Nanobody design against a Streptomyces maleylpyruvate isomerase domain

The target is a maleylpyruvate isomerase N-terminal domain-containing protein from an unclassified Streptomyces, possibly just one domain of it.

Target sequence: MDHIDRIPLFRSEAAAFEKAVRRAYDRGDPVPSVPSCPEWTVTDLVRHLGGVHRFVAHVLRERITAPPDTADLTLPEAPDGPDALTDWFARGARELAELLSELGPDTPVWTWSVEQTSGFWLRMQLIELAVHRWDAESATGAPPPSPQASPRTP

Starting nanobody, numbered sequentially along the chain, as is the target: QVQLQESGGGLVQAGGSLRLSCAASGRTDSTNVMGWFRQAPGKEREFVAAINWLISVKYDADSVKGRFAISRDNAKNTVYLQMNSLKPEDTAVYYCAAWKWNGPRLRFNPDAYWGQGTQVTVSS

The two are predicted to dock like this:
Amino acid sequence: MDHIDRIPLFRSEAAAFEKAVRRAYDRGDPVPSVPSCPEWTVTDLVRHLGGVHRFVAHVLRERITAPPDTADLTLPEAPDGPDALTDWFARGARELAELLSELGPDTPVWTWSVEQTSGFWLRMQLIELAVHRWDAESATGAPPPSPQASPRTP
Amino acid sequence: QVQLQESGGGLVQAGGSLRLSCAASGRTDSTNVMGWFRQAPGKEREFVAAINWLISVKYDADSVKGRFAISRDNAKNTVYLQMNSLKPEDTAVYYCAAWKWNGPRLRFNPDAYWGQGTQVTVSS
Repeated sequence: MDHIDRIPLFRSEAAAFEKAVRRAYDRGDPVPSVPSCPEWTVTDLVRHLGGVHRFVAHVLRERITAPPDTADLTLPEAPDGPDALTDWFARGARELAELLSELGPDTPVWTWSVEQTSGFWLRMQLIELAVHRWDAESATGAPPPSPQASPRTP
Repeated sequence: QVQLQESGGGLVQAGGSLRLSCAASGRTDSTNVMGWFRQAPGKEREFVAAINWLISVKYDADSVKGRFAISRDNAKNTVYLQMNSLKPEDTAVYYCAAWKWNGPRLRFNPDAYWGQGTQVTVSS
């Protein structure tokens, strides 16, 4: 699978994650802990992904080629509230997808790996998004069947 | 090598507040996440809150959500845990930890650097 095929897949995974998040908020906010994300809620997952997507977009826009200096980073914090937060995530994901599409796979940028390209970021972010889409969908799966009218008096 | 020094623990009445500090020194450029864990007597150490300053994201456990707030002073490599509306069940040794987040699956690193801990006791 090449870079151009991964862009639609990233958009699809972002949409599926957003759908699962909105379903979770429609039911209430608590989600079970997931082994790969220590005791996060749906809100924590959304904040995390939105933050990561904006960090990656910053690296790509600025063509950063050395490890970023955190003293110079001022990334916006996520807004409060389920709708604002979810919209904030969706905008960030869309902007990242557009930027990765424009740059193609071979733009030199800093990454955590030996592969210092924009293509690495798309592959990495696709994997992380897919993992957390599964996390969000698991949290919004059908609840256990309610017991019939209580078998014992309360 | 990173050294972590906690401070700010103590005895406080239920409903009260404390602010914990954790100052990092040494090779602090090798970490981009710091957080707090706590351990009550006879219980497993549990996650409380963390901040990833590379991506500007904060995390907190459900048991402390809305009561505790984590923050960082970038210039001092120091994180703070503001603890409000304290309850007796918050009584524990609070440990600071620091690690490097460097991939999609590594949000909590078991090879973290740890502080010595600071006691928080909440009396009713």

All structures and outcomes here are computed predictions, and none has been checked by experiment.

1. How does Val57Glu/Phe108Leu compare with the starting nanobody? Result: It brings a large predicted loss, and the start remains the working design. The binder's Val57, in CDR2, rests against target Arg47 and His48, while Phe108, in CDR3, has no lasting partner. The variant cannot be placed reliably, so its contacts are unknown. Glutamate might seem a good match for Arg47, but burying its charge where valine sat could be costly.

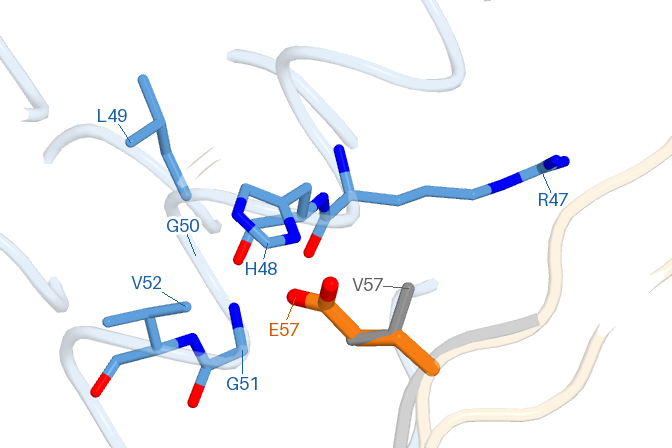
Val57Glu, overlaid on the earlier pose near target Arg47 and His48, with the old side chain gray, the new one orange and the target's residues blue. These views use one predicted model apiece and draw its polar contacts as dashes; the discussion ignores those that don't recur across predictions.

2. What follows from Ile55Asp/Gly103Tyr/Arg107Lys? Result: The variant is predicted to bind far worse and is dropped. Ile55 in CDR2 lies against target Val52 and Phe55. In CDR3, Gly103 only grazes target Met124, and Arg107 grazes Ser36 and Trp40. No dependable pose emerges. A carboxylate on a hydrophobic helix surface is a plausible cause, though the other replacements may contribute.

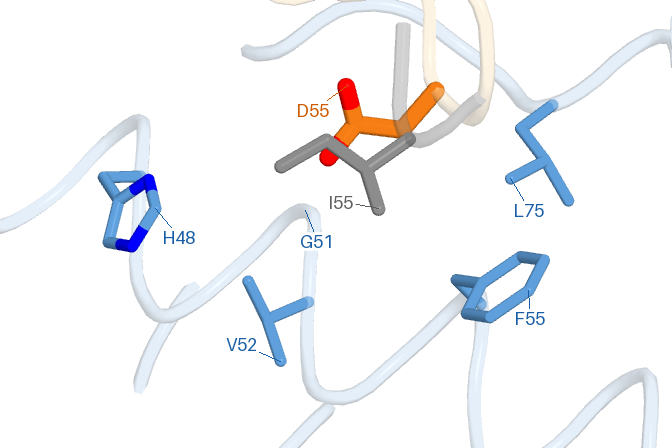
Ile55Asp, overlaid on the earlier pose near target Val52 and Phe55.

3. What is the effect of Trp53Leu/Asn102Thr/Arg105Phe? Result: Predicted affinity increases, and this variant becomes the working design. Leu53 in CDR2 keeps tryptophan's contact with target Thr70. In CDR3, Thr102 gives up asparagine's faint contacts with target Trp112 and Met124. Where Arg105 only brushed target Ser36 and Val131, Phe105 settles against Glu128 and Val131. An aromatic ring covering the nonpolar parts of these helix residues is the likeliest benefit, although it is not tested alone.

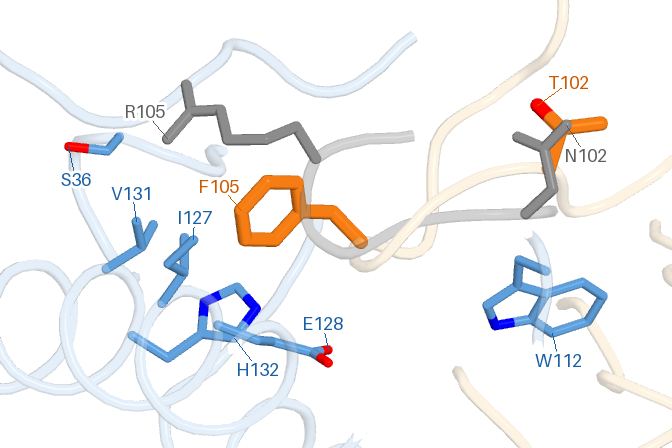
Arg105Phe and Asn102Thr, with target Trp112, Glu128 and Val131.

4. How does Val57Thr/Phe108Arg fare? Result: It underperforms in silico and is set aside. The binder's Thr57 still meets target Arg47 but loses valine's contact with His48. Arg108, like the phenylalanine before it, finds no stable partner, and binder Pro104 comes away from target Met124. Threonine is close to valine in shape, so exchanging a methyl for a hydroxyl may weaken a nonpolar contact.

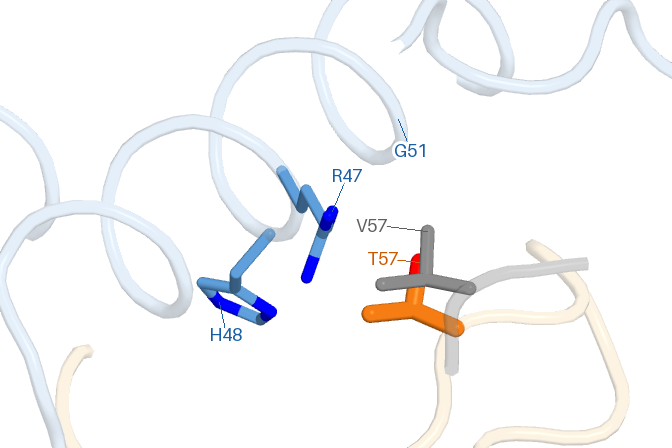
Val57Thr, with target Arg47, His48 and Gly51.

5. What happens with Leu53Val/Arg107Gly? Result: The pair is predicted to impair binding severely, so neither replacement is kept. In the working design, Leu53 touches target Thr70 and Arg107 has no regular contact. The variant's position on the target is uncertain. Valine may be too short or too closely branched to serve as leucine does, and glycine may loosen CDR3, but the two effects cannot be separated.

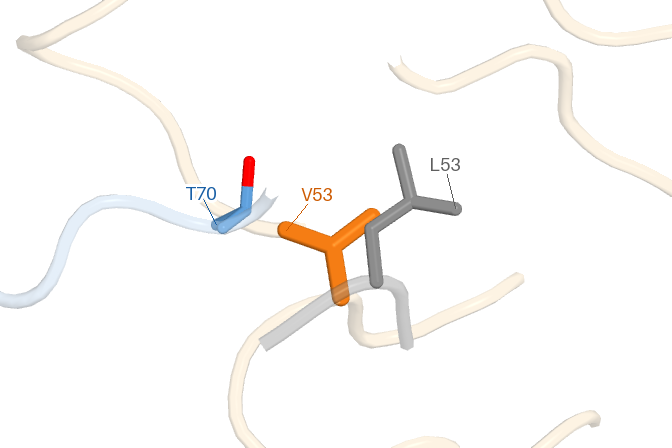
Leu53Val beside target Thr70.

6. How does Leu53Ile/Ser56Arg/Leu106Arg compare with the working design? Result: It is predicted to bind worse and is not retained. Beforehand, Leu53 meets target Thr70, Ser56 in CDR2 skims Leu75, and Leu106 in CDR3 leans on Trp40. The new pose is too doubtful to interpret. Isoleucine branches near the backbone, as valine does, and the arginines bring long, charged side chains next to hydrophobic residues; either feature could hurt.

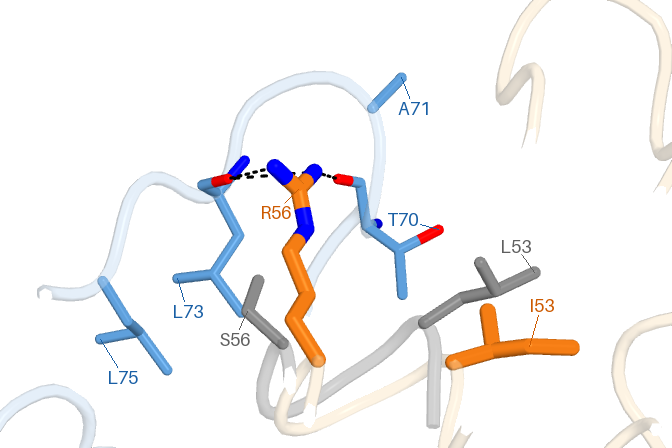
Ser56Arg and Leu53Ile, with target Thr70, Leu73 and Leu75.

7. What does Leu54Val/Tyr59Leu/Phe108Met do? Result: Predicted affinity decreases sharply, leaving the working design unchanged. Leu54 in CDR2 nestles among target Phe55, Thr70, Leu73 and Trp112. Tyr59, also in CDR2, lies against target Trp40 and hydrogen-bonds to His48, while Phe108 is unengaged. The variant has no credible pose. Valine shortens a well-surrounded side chain and leucine cannot supply tyrosine's hydrogen bond, so two anchors may be weakened together.

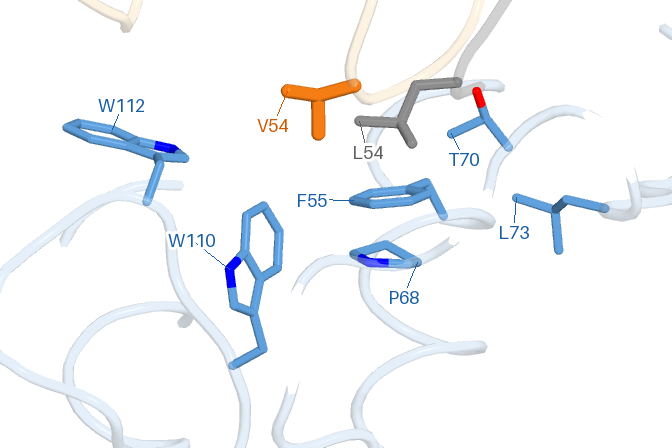
Leu54Val among target Phe55, Thr70, Leu73 and Trp112.

8. What is the outcome of Tyr59Met/Leu106Lys/Phe108Lys? Result: The predicted loss is large, and the variant is discarded. The binder's Tyr59 and Leu106 both bear on target Trp40, with Tyr59 also bonded to His48; Phe108 has no consistent contact. With no trustworthy placement, the explanation is tentative. Methionine offers neither a ring nor a strong polar interaction, and lysine may be a poor substitute for leucine beside the indole.

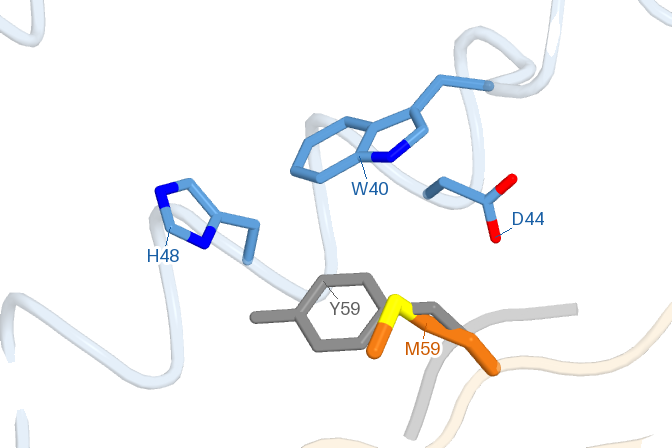
Tyr59Met, with target Trp40, Asp44 and His48.

9. How does Leu54Val/Phe108Lys perform? Result: This variant underperforms in silico and is not carried forward. The binder's Val54 keeps target Phe55 and Thr70 but no longer reaches Leu73 or Trp112. Unlike Phe108, Lys108 engages the target, lying along Glu39 and Trp40 and forming a salt bridge with Asp44. However, the binder's framework Lys65 loses its own bridge to Asp44. One ion pair seems merely to replace another, while the hydrophobic cluster is less well filled.

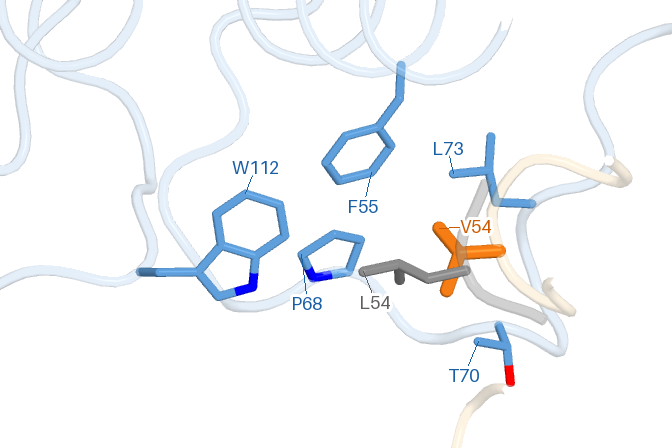
Leu54Val, with target Phe55, Thr70, Leu73 and Trp112.

10. What comes of Leu53Ile/Tyr59Met? Result: It is predicted to bind much worse, and the working design stands. Leu53 ordinarily contacts target Thr70, and Tyr59 engages Trp40 and His48, but the variant cannot be positioned with confidence. Each replacement has already appeared in a losing variant. Their recurrence suggests that staying hydrophobic is not enough at these positions, without showing which matters more.

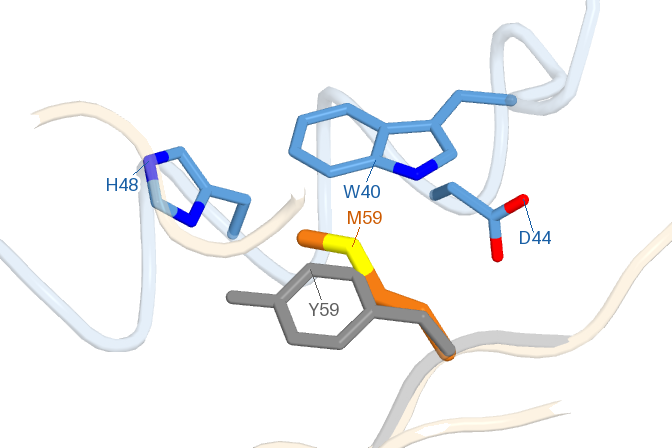
Tyr59Met, overlaid on the earlier pose near target Trp40, Asp44 and His48.

11. What is the effect of Val57Pro/Leu106Phe? Result: A large predicted loss rules out this pair. In the working design, Val57 sits against target Arg47 and His48, and Leu106 against Trp40. The variant's pose is unresolved. Proline removes a backbone NH and restricts the chain, which could distort CDR2. The outcome therefore says little about whether position 106 can accept a ring.

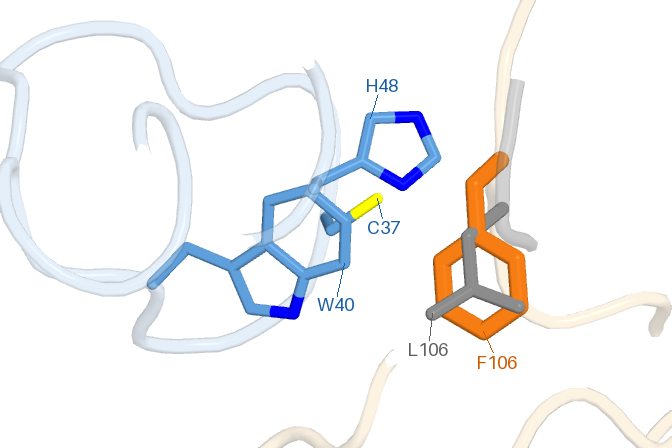
Leu106Phe, with target Cys37, Trp40 and His48.

12. How does Ile55Phe/Leu106Asn fare? Result: Predicted affinity decreases, and both replacements are left behind. The binder's new Phe55 keeps isoleucine's contacts with target Val52 and Phe55 and adds Gly51 and Trp112. Asn106 loses leucine's hold on target Trp40, which binder Arg107 now touches, and the whole pose shifts. The larger ring may displace the nanobody, or the small polar asparagine may give up useful packing.

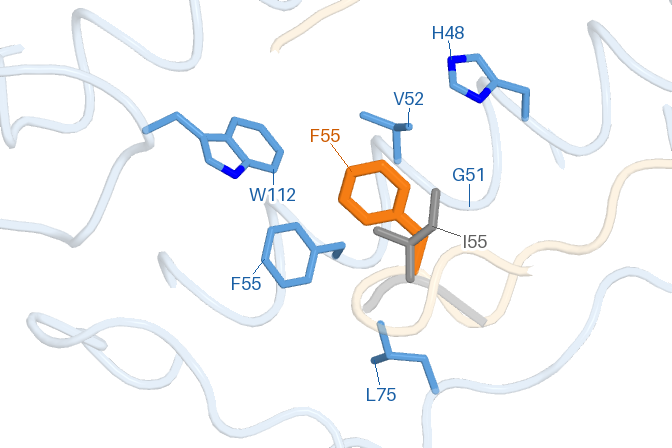
Ile55Phe, with target Gly51, Val52, Phe55 and Trp112.

13. What happens with Ser56Asn/Arg107Phe? Result: There is a large predicted gain, and both replacements enter the working design. Whereas Ser56 only skimmed target Leu75, Asn56 rests against it and hydrogen-bonds to its backbone. Phe107 lies on target Trp40, where arginine had no firm contact. Binder Leu106 releases Trp40, and Phe105 extends to target Ile127. An amide that reaches exposed loop backbone and a ring that covers an indole are both plausible contributors.

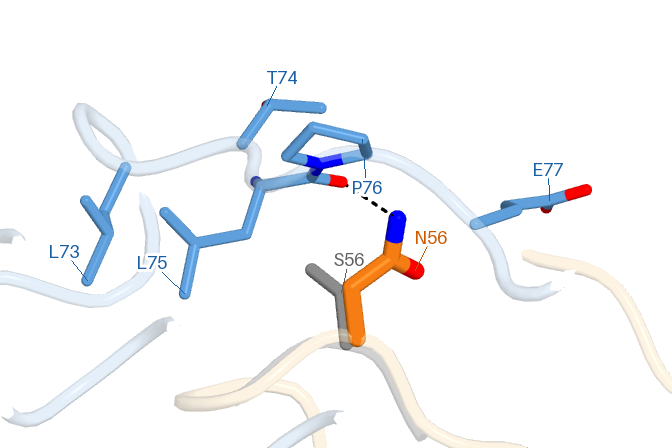
Ser56Asn beside the target loop from Leu73 to Glu77.

14. What does Ile55Val/Gly103Pro do? Result: It is predicted to impair binding and is not adopted. The binder's Val55 retains target Val52 and Phe55 but loses isoleucine's contact with Gly51. Pro103 presses against target Trp112, which glycine only brushed, while binder Trp101 loses that same partner and Pro104 gains target Ile127. The shorter valine may leave a gap, and proline may rearrange CDR3 without a net benefit.

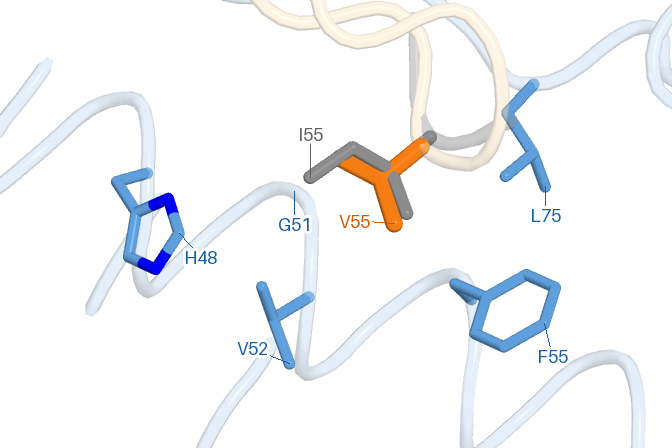
Ile55Val, with target Gly51, Val52 and Phe55.

15. How does Tyr59Arg/Thr102Glu compare? Result: Predicted affinity is about the same, so the working design is kept. The binder's Arg59 stays on target Trp40 and meets Asp44, but gives up tyrosine's packing and hydrogen bond with His48. Glu102 only grazes target Trp112, on which Thr102 had come to rest. Binder Leu106 gains target Trp40, His48 and His132. In the framework, Lys65 loses target Thr41 and its Asp44 salt bridge, while Asp60 escapes the like charge of Asp44. These changes may roughly cancel, with arginine's flat, polar end partly standing in for tyrosine.

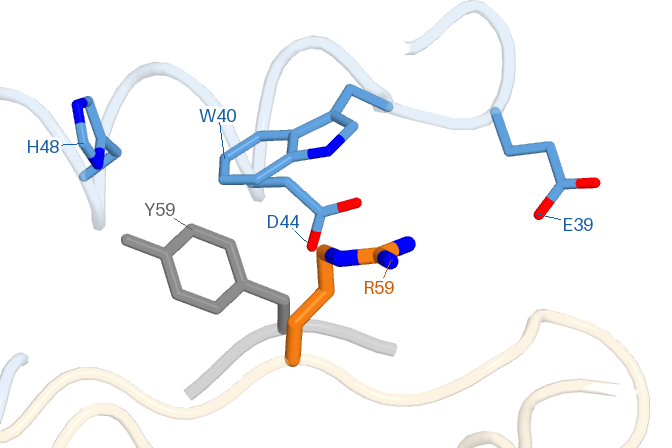
Tyr59Arg, with target Trp40, Asp44 and His48.

16. What follows from Pro104Glu/Leu106Tyr? Result: The variant is predicted to bind far better and becomes the working design. Leu106 had no persistent contact, but Tyr106 fits among target Cys37, Trp40, Val131, His132 and Asp135, and hydrogen-bonds to Asp135. The backbone of binder Phe105 gains a hydrogen bond to target His132. Glu104 gives up proline's contact with target Met124 and only brushes His48, which binder Trp101 no longer packs against. Tyrosine's ring and hydroxyl probably explain much of the gain, though removing proline may help the loop adjust.

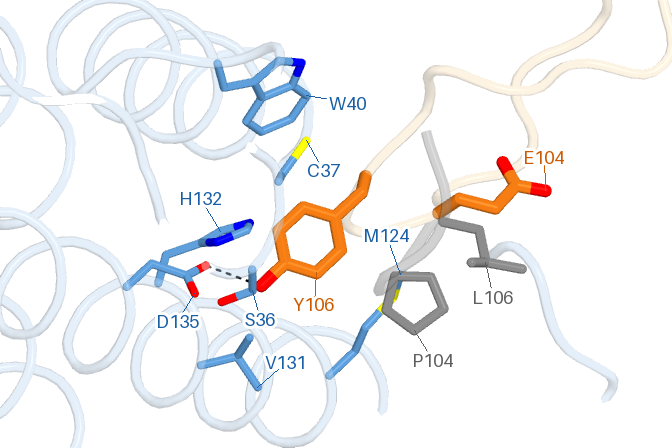
Leu106Tyr and Pro104Glu, with target Cys37, Trp40, Met124, Val131, His132 and Asp135.

17. What is the effect of Phe108Asp/Asn109Val? Result: The pair underperforms in silico and is not kept. By now the binder's Phe108 lies against target Cys37 and Glu39, and Asp108 loses both contacts. Position 109 in CDR3 has no lasting partner as either residue, while binder Tyr106 picks up target Ser36. Losing the ring and placing a negative charge near Glu39 is a reasonable explanation.

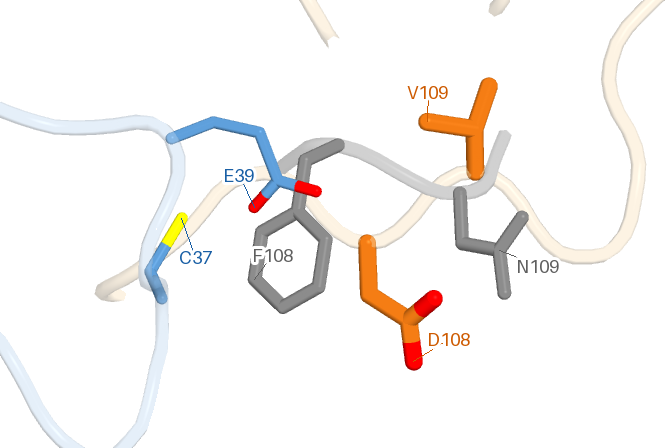
Phe108Asp and Asn109Val, with target Cys37 and Glu39.

The best design overall is variant 16, which carries Trp53Leu/Ser56Asn/Asn102Thr/Pro104Glu/Arg105Phe/Leu106Tyr/Arg107Phe. It is predicted to bind far better than the start, and its interface is modelled with confidence.

Final sequence: QVQLQESGGGLVQAGGSLRLSCAASGRTDSTNVMGWFRQAPGKEREFVAAINLLINVKYDADSVKGRFAISRDNAKNTVYLQMNSLKPEDTAVYYCAAWKWTGEFYFFNPDAYWGQGTQVTVSS

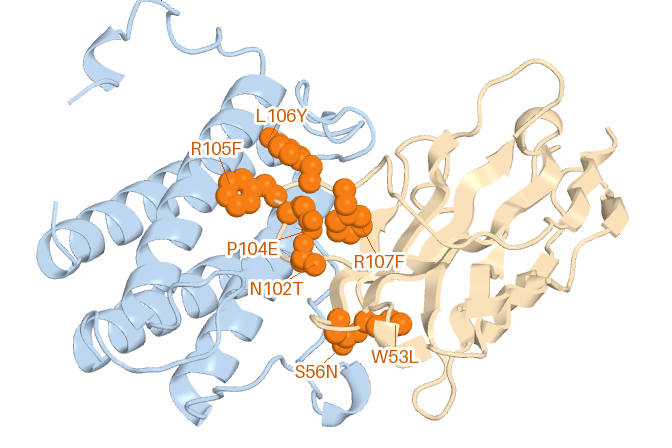
The whole final complex, with the target pale blue, the binder pale orange and the side chains that differ from the start as orange spheres.

Against this target, the predictions favor an aromatic stretch in the binder's CDR3. Phe105 covers target Met124, Ile127, Glu128 and Val131. Tyr106 sits between target Trp40 and His132 with its hydroxyl at Asp135, Phe107 lies on Trp40, and Phe108 meets Cys37 and Glu39. Binder Trp101 adds contact with target Val52 and Trp112.

In CDR2, they favor closely fitted aliphatic side chains: Leu53 at target Thr70, Leu54 among Phe55, Leu73 and Trp112, Ile55 over Gly51, Val52 and Phe55, and Val57 against Arg47. Polar partners complete the interface. Binder Asn56 bonds to the backbone of target Leu75, and Tyr59 to His48, while binder Lys58, Asp60 and Lys65 pair with target Glu77, Arg47 and Asp44, respectively.

The predictions disfavor valine or isoleucine at binder position 53, shortening 54, resizing or charging 55, and polar residues or proline at 57. They also disfavor leucine or methionine at 59, where arginine appears tolerated, and charged residues at 106 or 108. Because every variant combines replacements, these preferences are inferences from the overall pattern.